The target is the addiction module toxin RelE from Bacillota: MNRVDHQYFFDVDLPRIEGEFGDDMVFDEFLDCLDKAVHEIMKDPANEGASLTRPPLAPTYRKKKFHSMRRPPQGKKADMRLVYRCDIATNTLYVFGVGKRQPYKVDDIYEILNPRTPI

The starting design is a 92-residue minibinder: NEQEEEEVEEMSKFSDETMQQLFPLMQQLNAQGKSLDEQFAILEASDLSAEGKEALAFIRSVEERHGYREPGDFLYYIYQLHFKVRRRRRKQ

Predicted starting complex, target first:
């Protein structure tokens, strides 16, 4: 499966998340977890993740929940969201964005992605 | 990862502007379904600056060391290297 990342995934999302964690080892572990999440989608794009429910991201994009650490405490809820779409005609994964789920905050991932130019 | 650290240091020779110009070009060719070999051939024939061509040659050498996989995964690895170069620059 081909992979195409939104320009702002690298230019905006990853630098923001790096600043939010503040520790290089924590951020590097997040990057490993993110890479795993992307490859899980690529292995089973029809069944991975879930549909989004609110415009403008719905119905175009799906979300995948994942933890920013390899061994989260048992019962801890996933803190990260990966937002993406798959194009069956071109066998391509489009990575739209990534961020922390922070309900009611301006830096919540969905607040950041809502105005983002679609891919 | 000792190999990754060496590649970060090697990439640090190139300006952020040069790397930021190359990545969108490779992303566009990847979205068109071009193989890495096709992407290198197209970009080597283009009007890149001298530093741009040198940076492309470095990127090609990294691909040869790691072996070919999926082009998007390779581009992601290259982006991660550049992200670490920028991290080092901020800390100095």
């Amino acid at each position: 499966m081909n992979r195409v990342d939104h320009q702002y995934f690298f230019d905006v999302d990853l630098p923001r998340i790096e600043g939010e964690f503040g520790d290089d080892m924590v951020f590097d572990e997040f990057l490993d977890c993110l890479d795993k999440a992307v490859h899980e989608i690529m292995k089973d794009p029809a069944n991975e993740g879930a549909s989004l429910t609110r415009p403008p991201l719905a119905p175009t994009y799906r979300k995948k929940k994942f933890h920013s650490m390899r061994r989260p405490p048992q019962g801890k809820k996933a803190d990260m969201r990966l937002v993406y779409r798959c194009d069956i005609a071109t066998n391509t994964l489009y990575v739209f964005g990534v961020g922390k789920r922070q309900p009611y905050k301006v830096d919540d991932i969905y607040e950041i992605l809502n105005p983002r130019t679609p891919i | 990862n000792e190999q990754e650290e060496e590649e970060v240091e090697e990439m640090s020779k190139f300006s952020d502007e040069t790397m930021q110009q190359l990545f969108p070009l490779m992303q566009q060719l990847n979205a068109q379904g071009k193989s890495l070999d096709e992407q290198f051939a197209i970009l080597e024939a283009s009007d890149l600056s001298a530093e741009g061509k040198e940076a492309l040659a470095f990127i090609r050498s990294v691909e040869e060391r790691h072996g070919y996989r999926e082009p998007g995964d390779f581009l992601y690895y290259i982006y991660q290297l550049h992200f670490k170069v920028r991290r080092r620059r901020r800390k100095q």

The site on RelE includes the N-terminal stretch from M1 to D5, mostly strand, and a helical surface. That surface combines nonpolar side chains (F9, F10, L14, P15, F27, L31, M42) with acidic ones (E18, D24, D28, D35). The binder faces it with helix 2, helix 5 and the loop leading into helix 5. All complexes here are computer models, and the outcomes drawn from them are predictions, not measurements. Each candidate is made from the best design so far, called the template, and compared with it.

## Positions 80 and 83

What comes of swapping Q to L at position 80 and F to L at position 83?

Predicted binding is greatly improved, and this candidate becomes the template. In helix 5, F83 lies against the target's L14, P15, E18 and F27, whereas L83 keeps only F27. Position 80 just grazes target L31 either way. Elsewhere, binder F23 gains contact with target F10, and binder Y76 loses target D35. The leucines may let the helix sit better on the nonpolar surface, but neither can be credited alone.

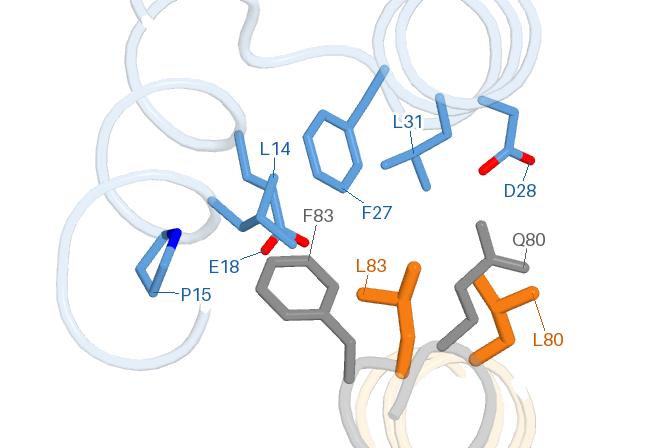
Q to L at position 80 and F to L at position 83, with old side chains gray, new ones orange, and target residues, including L14, F27 and L31, blue. Dashes in these pictures mark polar contacts in a single prediction; the text goes by what most predictions agree on, which may be fewer bonds.

## Position 87

How does R to A at position 87, in helix 5, fare?

Computed binding goes down sharply. R87 rests against target D24 and forms salt bridges with both D24 and D28. Alanine has neither the reach nor the charge for this, which may be why the binder can no longer be placed reliably.

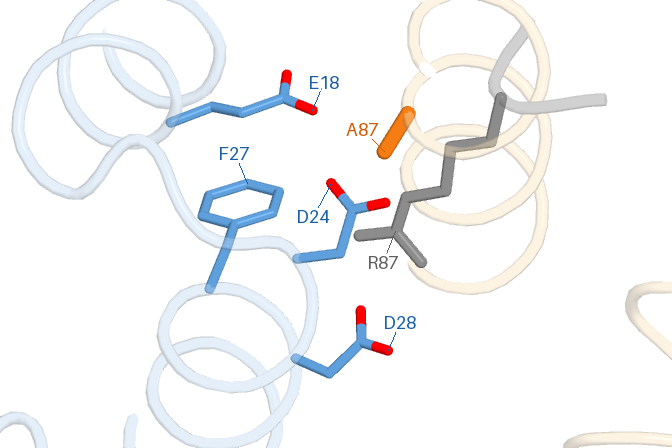
R to A at position 87, with target E18, D24, F27 and D28.

## Position 23

What does F to Q at position 23 do?

It is predicted to destabilize the complex. From helix 2, F23 meets the ring of target F10, while the polar glutamine finds no lasting partner. Lost aromatic packing is the likely cost.

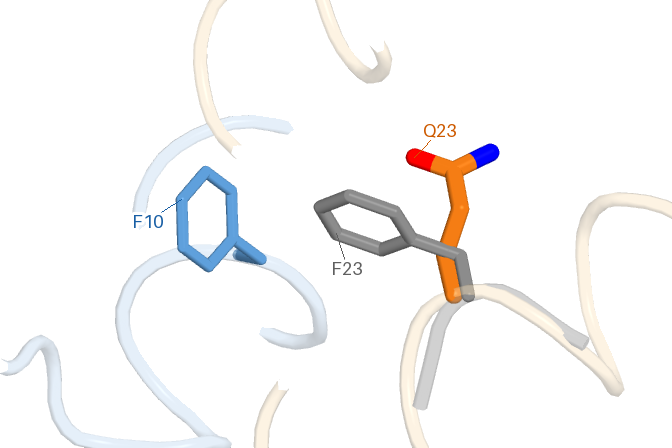
F to Q at position 23, with target F10.

## Position 76

What about Y to L at position 76, in helix 5?

Predicted binding is greatly reduced, although leucine still touches target F10 as tyrosine does. Binder E70 loses target N2. Binder D73 gains a salt bridge to target R3 and a hydrogen bond to target H39, but also comes near the like-charged target D35. The smaller side chain may let this region settle less favorably.

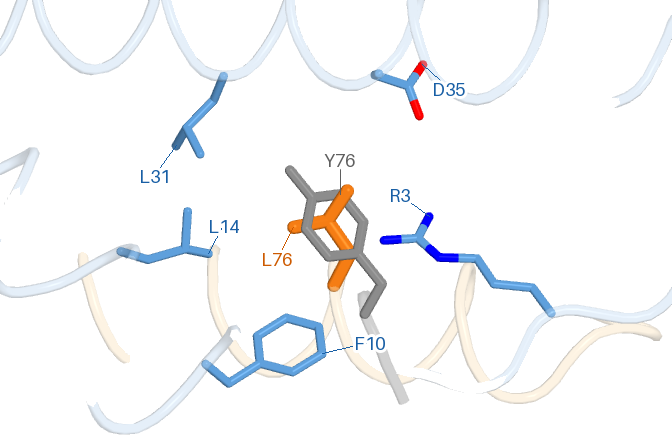
Y to L at position 76, with target R3, F10, L14, L31 and D35.

## Position 23 again

How does F to V at position 23 compare with the template?

Computed binding goes down. Valine is nonpolar, yet it does not maintain the contact with target F10. Taken with the glutamine result, this suggests that the position needs reach as well as hydrophobicity.

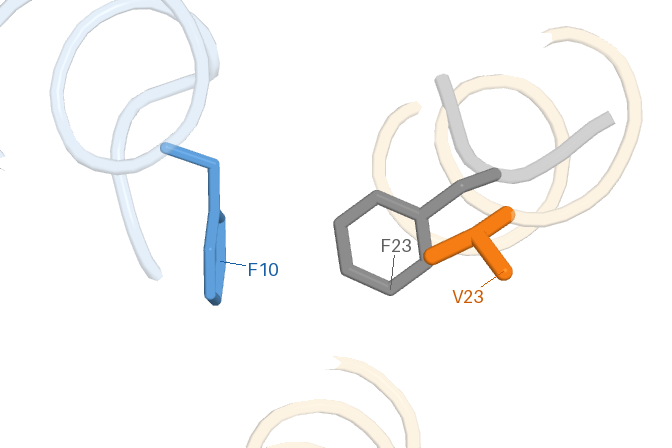
V in place of F at position 23, with target F10.

## Position 30

What follows from N to E at position 30, in helix 2?

The swap is predicted to be very damaging. Both residues only brush the target's R3 and V4, but binder E70 loses its contact with target N2. A negative charge may be unwelcome beside this strand, which carries target D5, though such light contacts leave the cause uncertain.

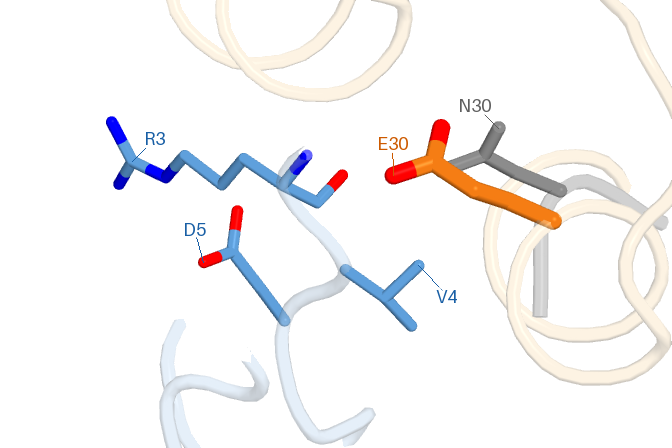
N to E at position 30, with target R3, V4 and D5.

## Position 87 again

What is the effect of R to Y at position 87?

It is predicted to destabilize the complex severely. The binder adopts a different pose, with tyrosine against the target's F10, L14, P15, E18 and F27 and hydrogen-bonded to E18. These contacts apparently cannot make up for the lost salt bridges to target D24 and D28.

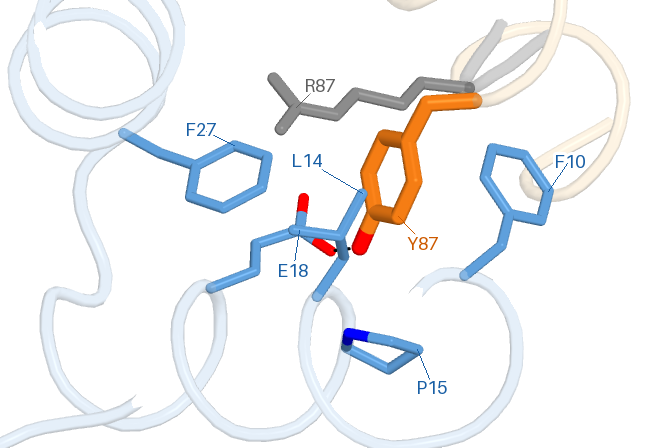
R to Y at position 87, with the binders overlaid beside target F10, L14, P15, E18 and F27.

## Position 70

How does the design respond to E to S at position 70?

Predicted binding is essentially unchanged, and the template keeps E70. This loop residue leans on target N2, whereas serine has no consistent contact, so that packing seems to contribute little in this template.

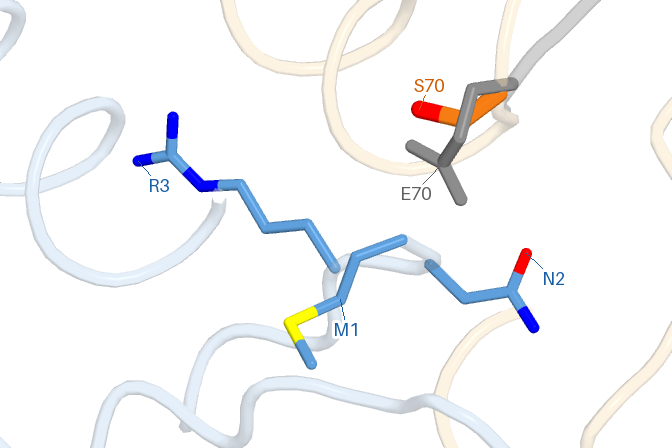
E to S at position 70, with target M1, N2 and R3.

## Leucine at position 30

What happens with N to L at position 30?

Predicted binding is reduced. Leucine skims the target's R3 and V4 just as asparagine does, so the contacts do not explain the drop. A polar amide may simply suit the strand's backbone better than a hydrocarbon.

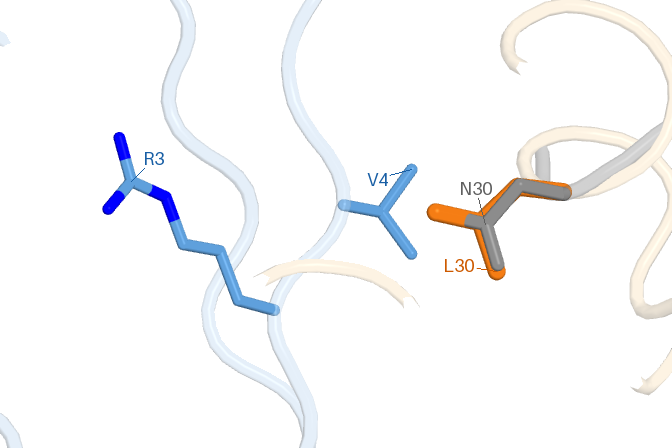
N to L at position 30, with target R3 and V4.

## Position 1

What does N to Q at position 1 bring?

Computed binding goes down. The binder's first residue lies in a loop and has no persistent contact with the target in either form, so the interface offers no explanation.

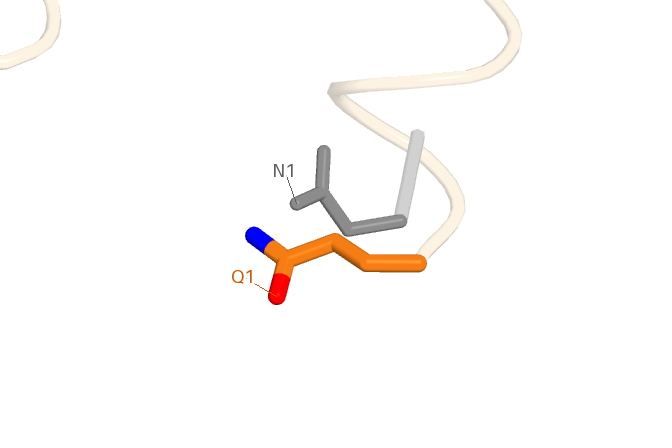
N to Q at position 1 of the binder.

## Position 90

How does R to H at position 90 turn out?

It is predicted to be damaging. R90, near the end of helix 5, forms a salt bridge with target D24. Histidine, shorter and mostly uncharged, holds no target residue, and the missing charge pair probably accounts for the result.

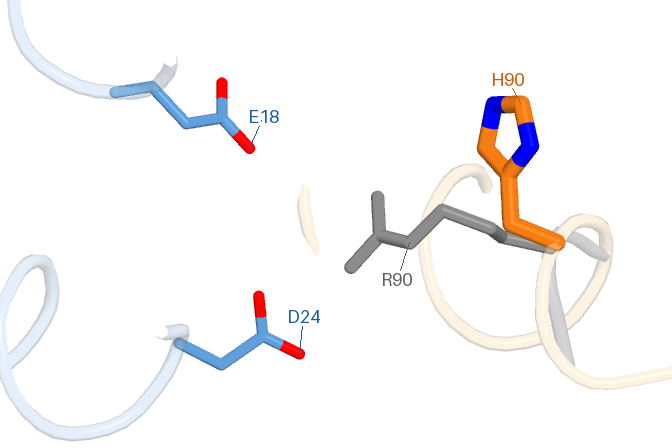
R to H at position 90, with target E18 and D24.

## Positions 70 and 87

What if E to H at position 70 is combined with R to V at position 87?

Predicted binding is much reduced. H70 loses the contact with target N2. In an altered pose, V87 sits against the target's D24, M25 and D28 but cannot form salt bridges. Earlier candidates make the loss of R87 the likelier cause, although this one does not separate the swaps.

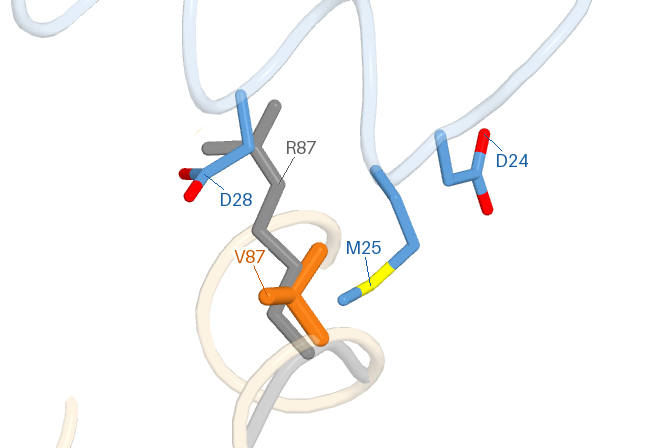
R to V at position 87, with the binders overlaid beside target D24, M25 and D28.

## Position 39

What results from Q to M at position 39, in helix 3?

Computed binding goes up, and M39 joins the template. Neither residue is in steady touch with the target, but contacts appear elsewhere. Binder N30 and the backbone of binder G72 each hydrogen-bond to target N2, and binder E70 reaches target M1. Methionine may act indirectly, by adjusting how the binder's own helices pack.

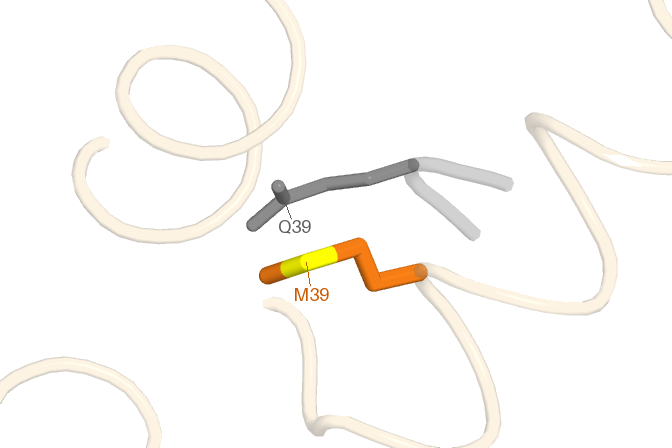
Q to M at position 39 of the binder.

## Alanine at position 30

How does N to A at position 30 affect the complex?

The swap is predicted to destabilize it. In this template, N30 hydrogen-bonds to target N2 and the backbone of target R3, while alanine merely grazes target V4. Binder E70, G72 and Y76 also lose their contacts with target M1, N2 and R3, respectively. The amide seems to help hold the whole N-terminal stretch.

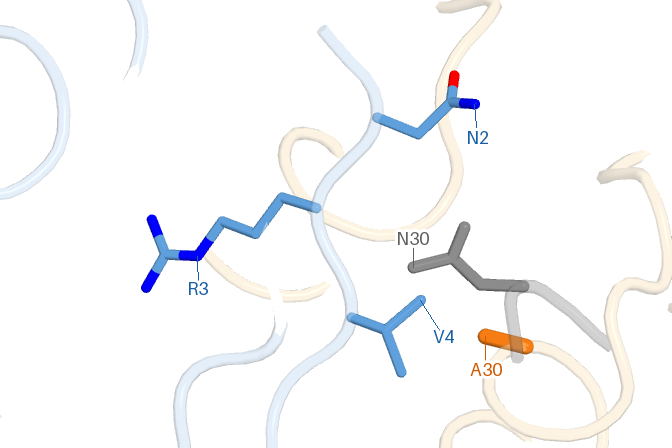
N to A at position 30, with target N2, R3 and V4.

## Positions 31 and 76

What do A to L at position 31 and Y to Q at position 76 do together?

Computed binding goes down steeply, and the model finds no dependable placement for this candidate. In the template, A31 of helix 2 lightly touches target V4, and Y76 lies against target R3 and F10. Losing the ring is a plausible cause, given the leucine result at 76, but added bulk at 31 could also contribute.

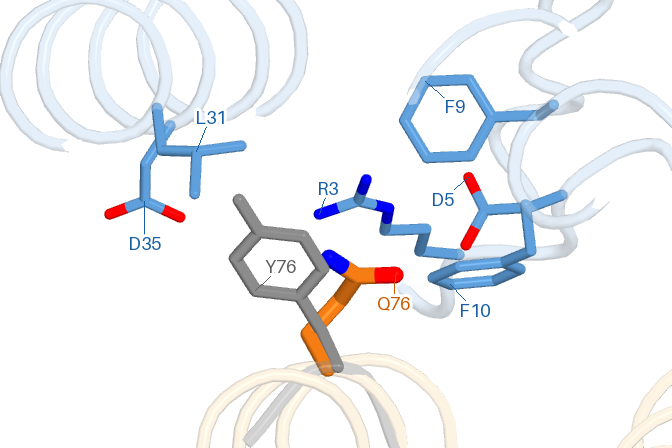
Y to Q at position 76, overlaid on the template's pose, with target residues including R3, F9 and F10.

## Positions 87 and 91

What about pairing R to Y at position 87 with K to V at position 91?

The pair is predicted to be highly damaging, and the binding pose becomes uncertain. In the template, R87 pairs with target D24 and D28, and K91 with D24. Removing both positive charges probably leaves the end of helix 5 with little grip on this acidic patch.

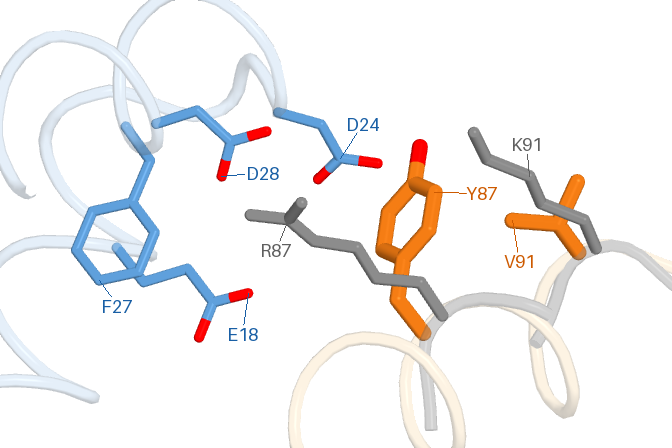
R to Y at position 87 and K to V at position 91, overlaid on the template's pose, with target E18, D24, F27 and D28.

## Positions 70 and 71

How does a candidate with E to S at position 70 and P to S at position 71 fare?

Predicted binding is reduced. E70 packs against target M1 and N2, whereas S70 only skims them and R3. S71 loses proline's faint contact with target N2. The hydrogen bonds from binder N30 and G72 to N2 disappear, though binder Q27 gains one to the backbone of target D5. Proline may brace the start of helix 5, but S70 alone is tested only on an earlier template, so either swap could matter here.

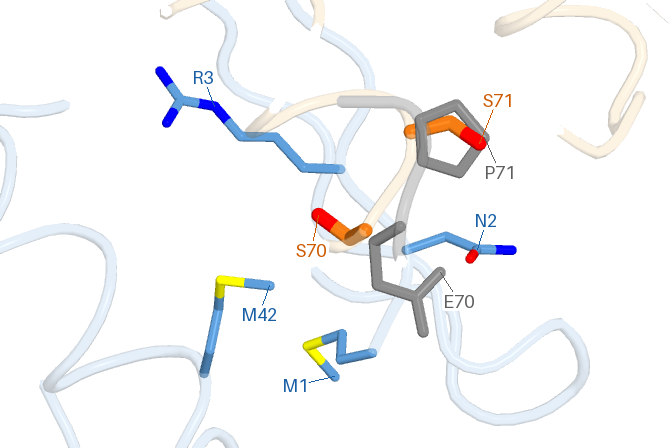
E to S at position 70 and P to S at position 71, with target M1, N2, R3 and M42.

## Aspartate at position 30

What does N to D at position 30 change?

It is predicted to destabilize the complex greatly. Aspartate has nearly the same shape, but its charged side chain cannot donate a hydrogen bond. The bonds to target N2 and R3 give way to glancing contact with R3 and V4, and binder E70, G72 and Y76 lose the same contacts as with alanine. Both acidic swaps here cost more than the neutral ones, suggesting a penalty for negative charge.

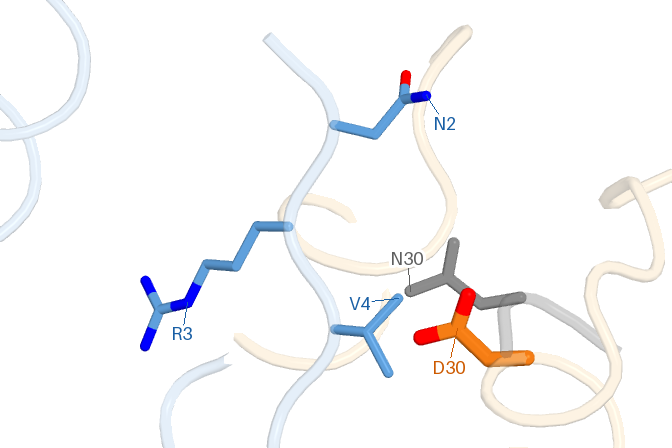
N to D at position 30, with target N2, R3 and V4.

## Position 79

What comes of Y to G at position 79, in helix 5?

The swap is predicted to be advantageous, and it enters the template. Y79 lies against target F10 and L14, while glycine hardly reaches F10. However, binder Y76, L80 and L83 gain packing with target F9, L31 and L14, respectively. Binder Q27 loses target F10, and binder R90 loses its bridge to target D24. Although glycine usually weakens a helix, removing the bulky ring may let its neighbors fit more closely.

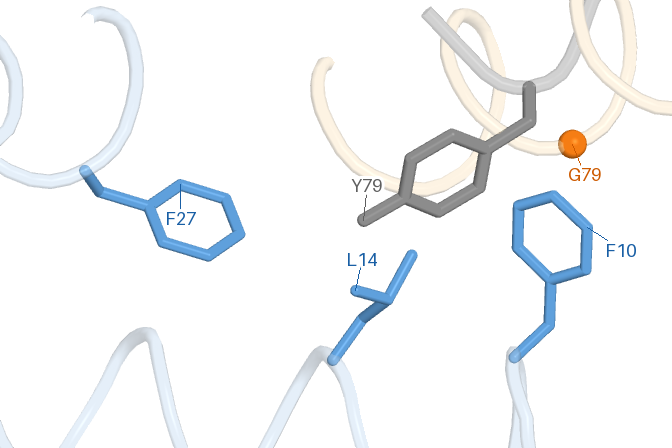
Y to G at position 79, with target F10, L14 and F27.

## What the predictions favor

The best design overall carries Q to M at position 39, Y to G at position 79, Q to L at position 80 and F to L at position 83. Its predicted binding is greatly improved over the start, and its interface is modeled with confidence.

Its sequence is: NEQEEEEVEEMSKFSDETMQQLFPLMQQLNAQGKSLDEMFAILEASDLSAEGKEALAFIRSVEERHGYREPGDFLYYIGLLHLKVRRRRRKQ

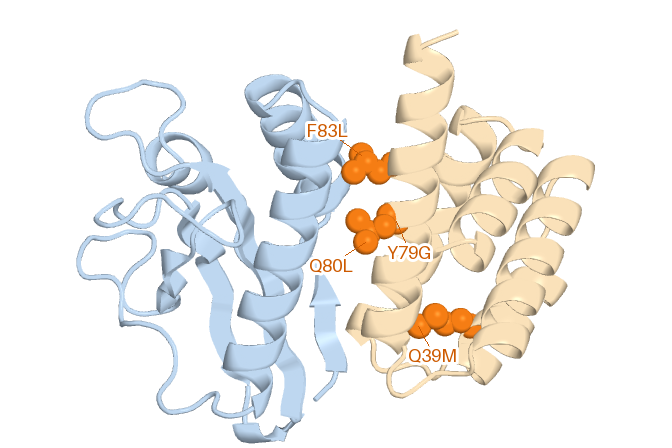
The whole final complex, with the target pale blue, the binder pale orange, and side chains that differ from the start as orange spheres.

At the target's acidic patch of E18, D24 and D28, the predictions favor long, positive side chains. Binder R87 bridges to each of these in the final model, supported by R90 and K91. Every candidate lacking R87 loses much of its computed binding.

On the target's nonpolar surface, they favor aromatic rings at binder positions 23 and 76, both against target F10. Leucine at 80 meets target L31, and leucine at 83 meets target L14, P15 and F27, though the two are tested only together. More bulk is not always better, since glycine is preferred to tyrosine at 79.

At the target's N-terminus, they favor asparagine at binder position 30, hydrogen-bonded to target N2 and the R3 backbone. They also favor keeping binder E70 and P71 together, with M39 helping from outside the interface. They argue against acidic residues at 30, smaller nonaromatic residues at 23 or 76, and removing positive charge from 87 or 90.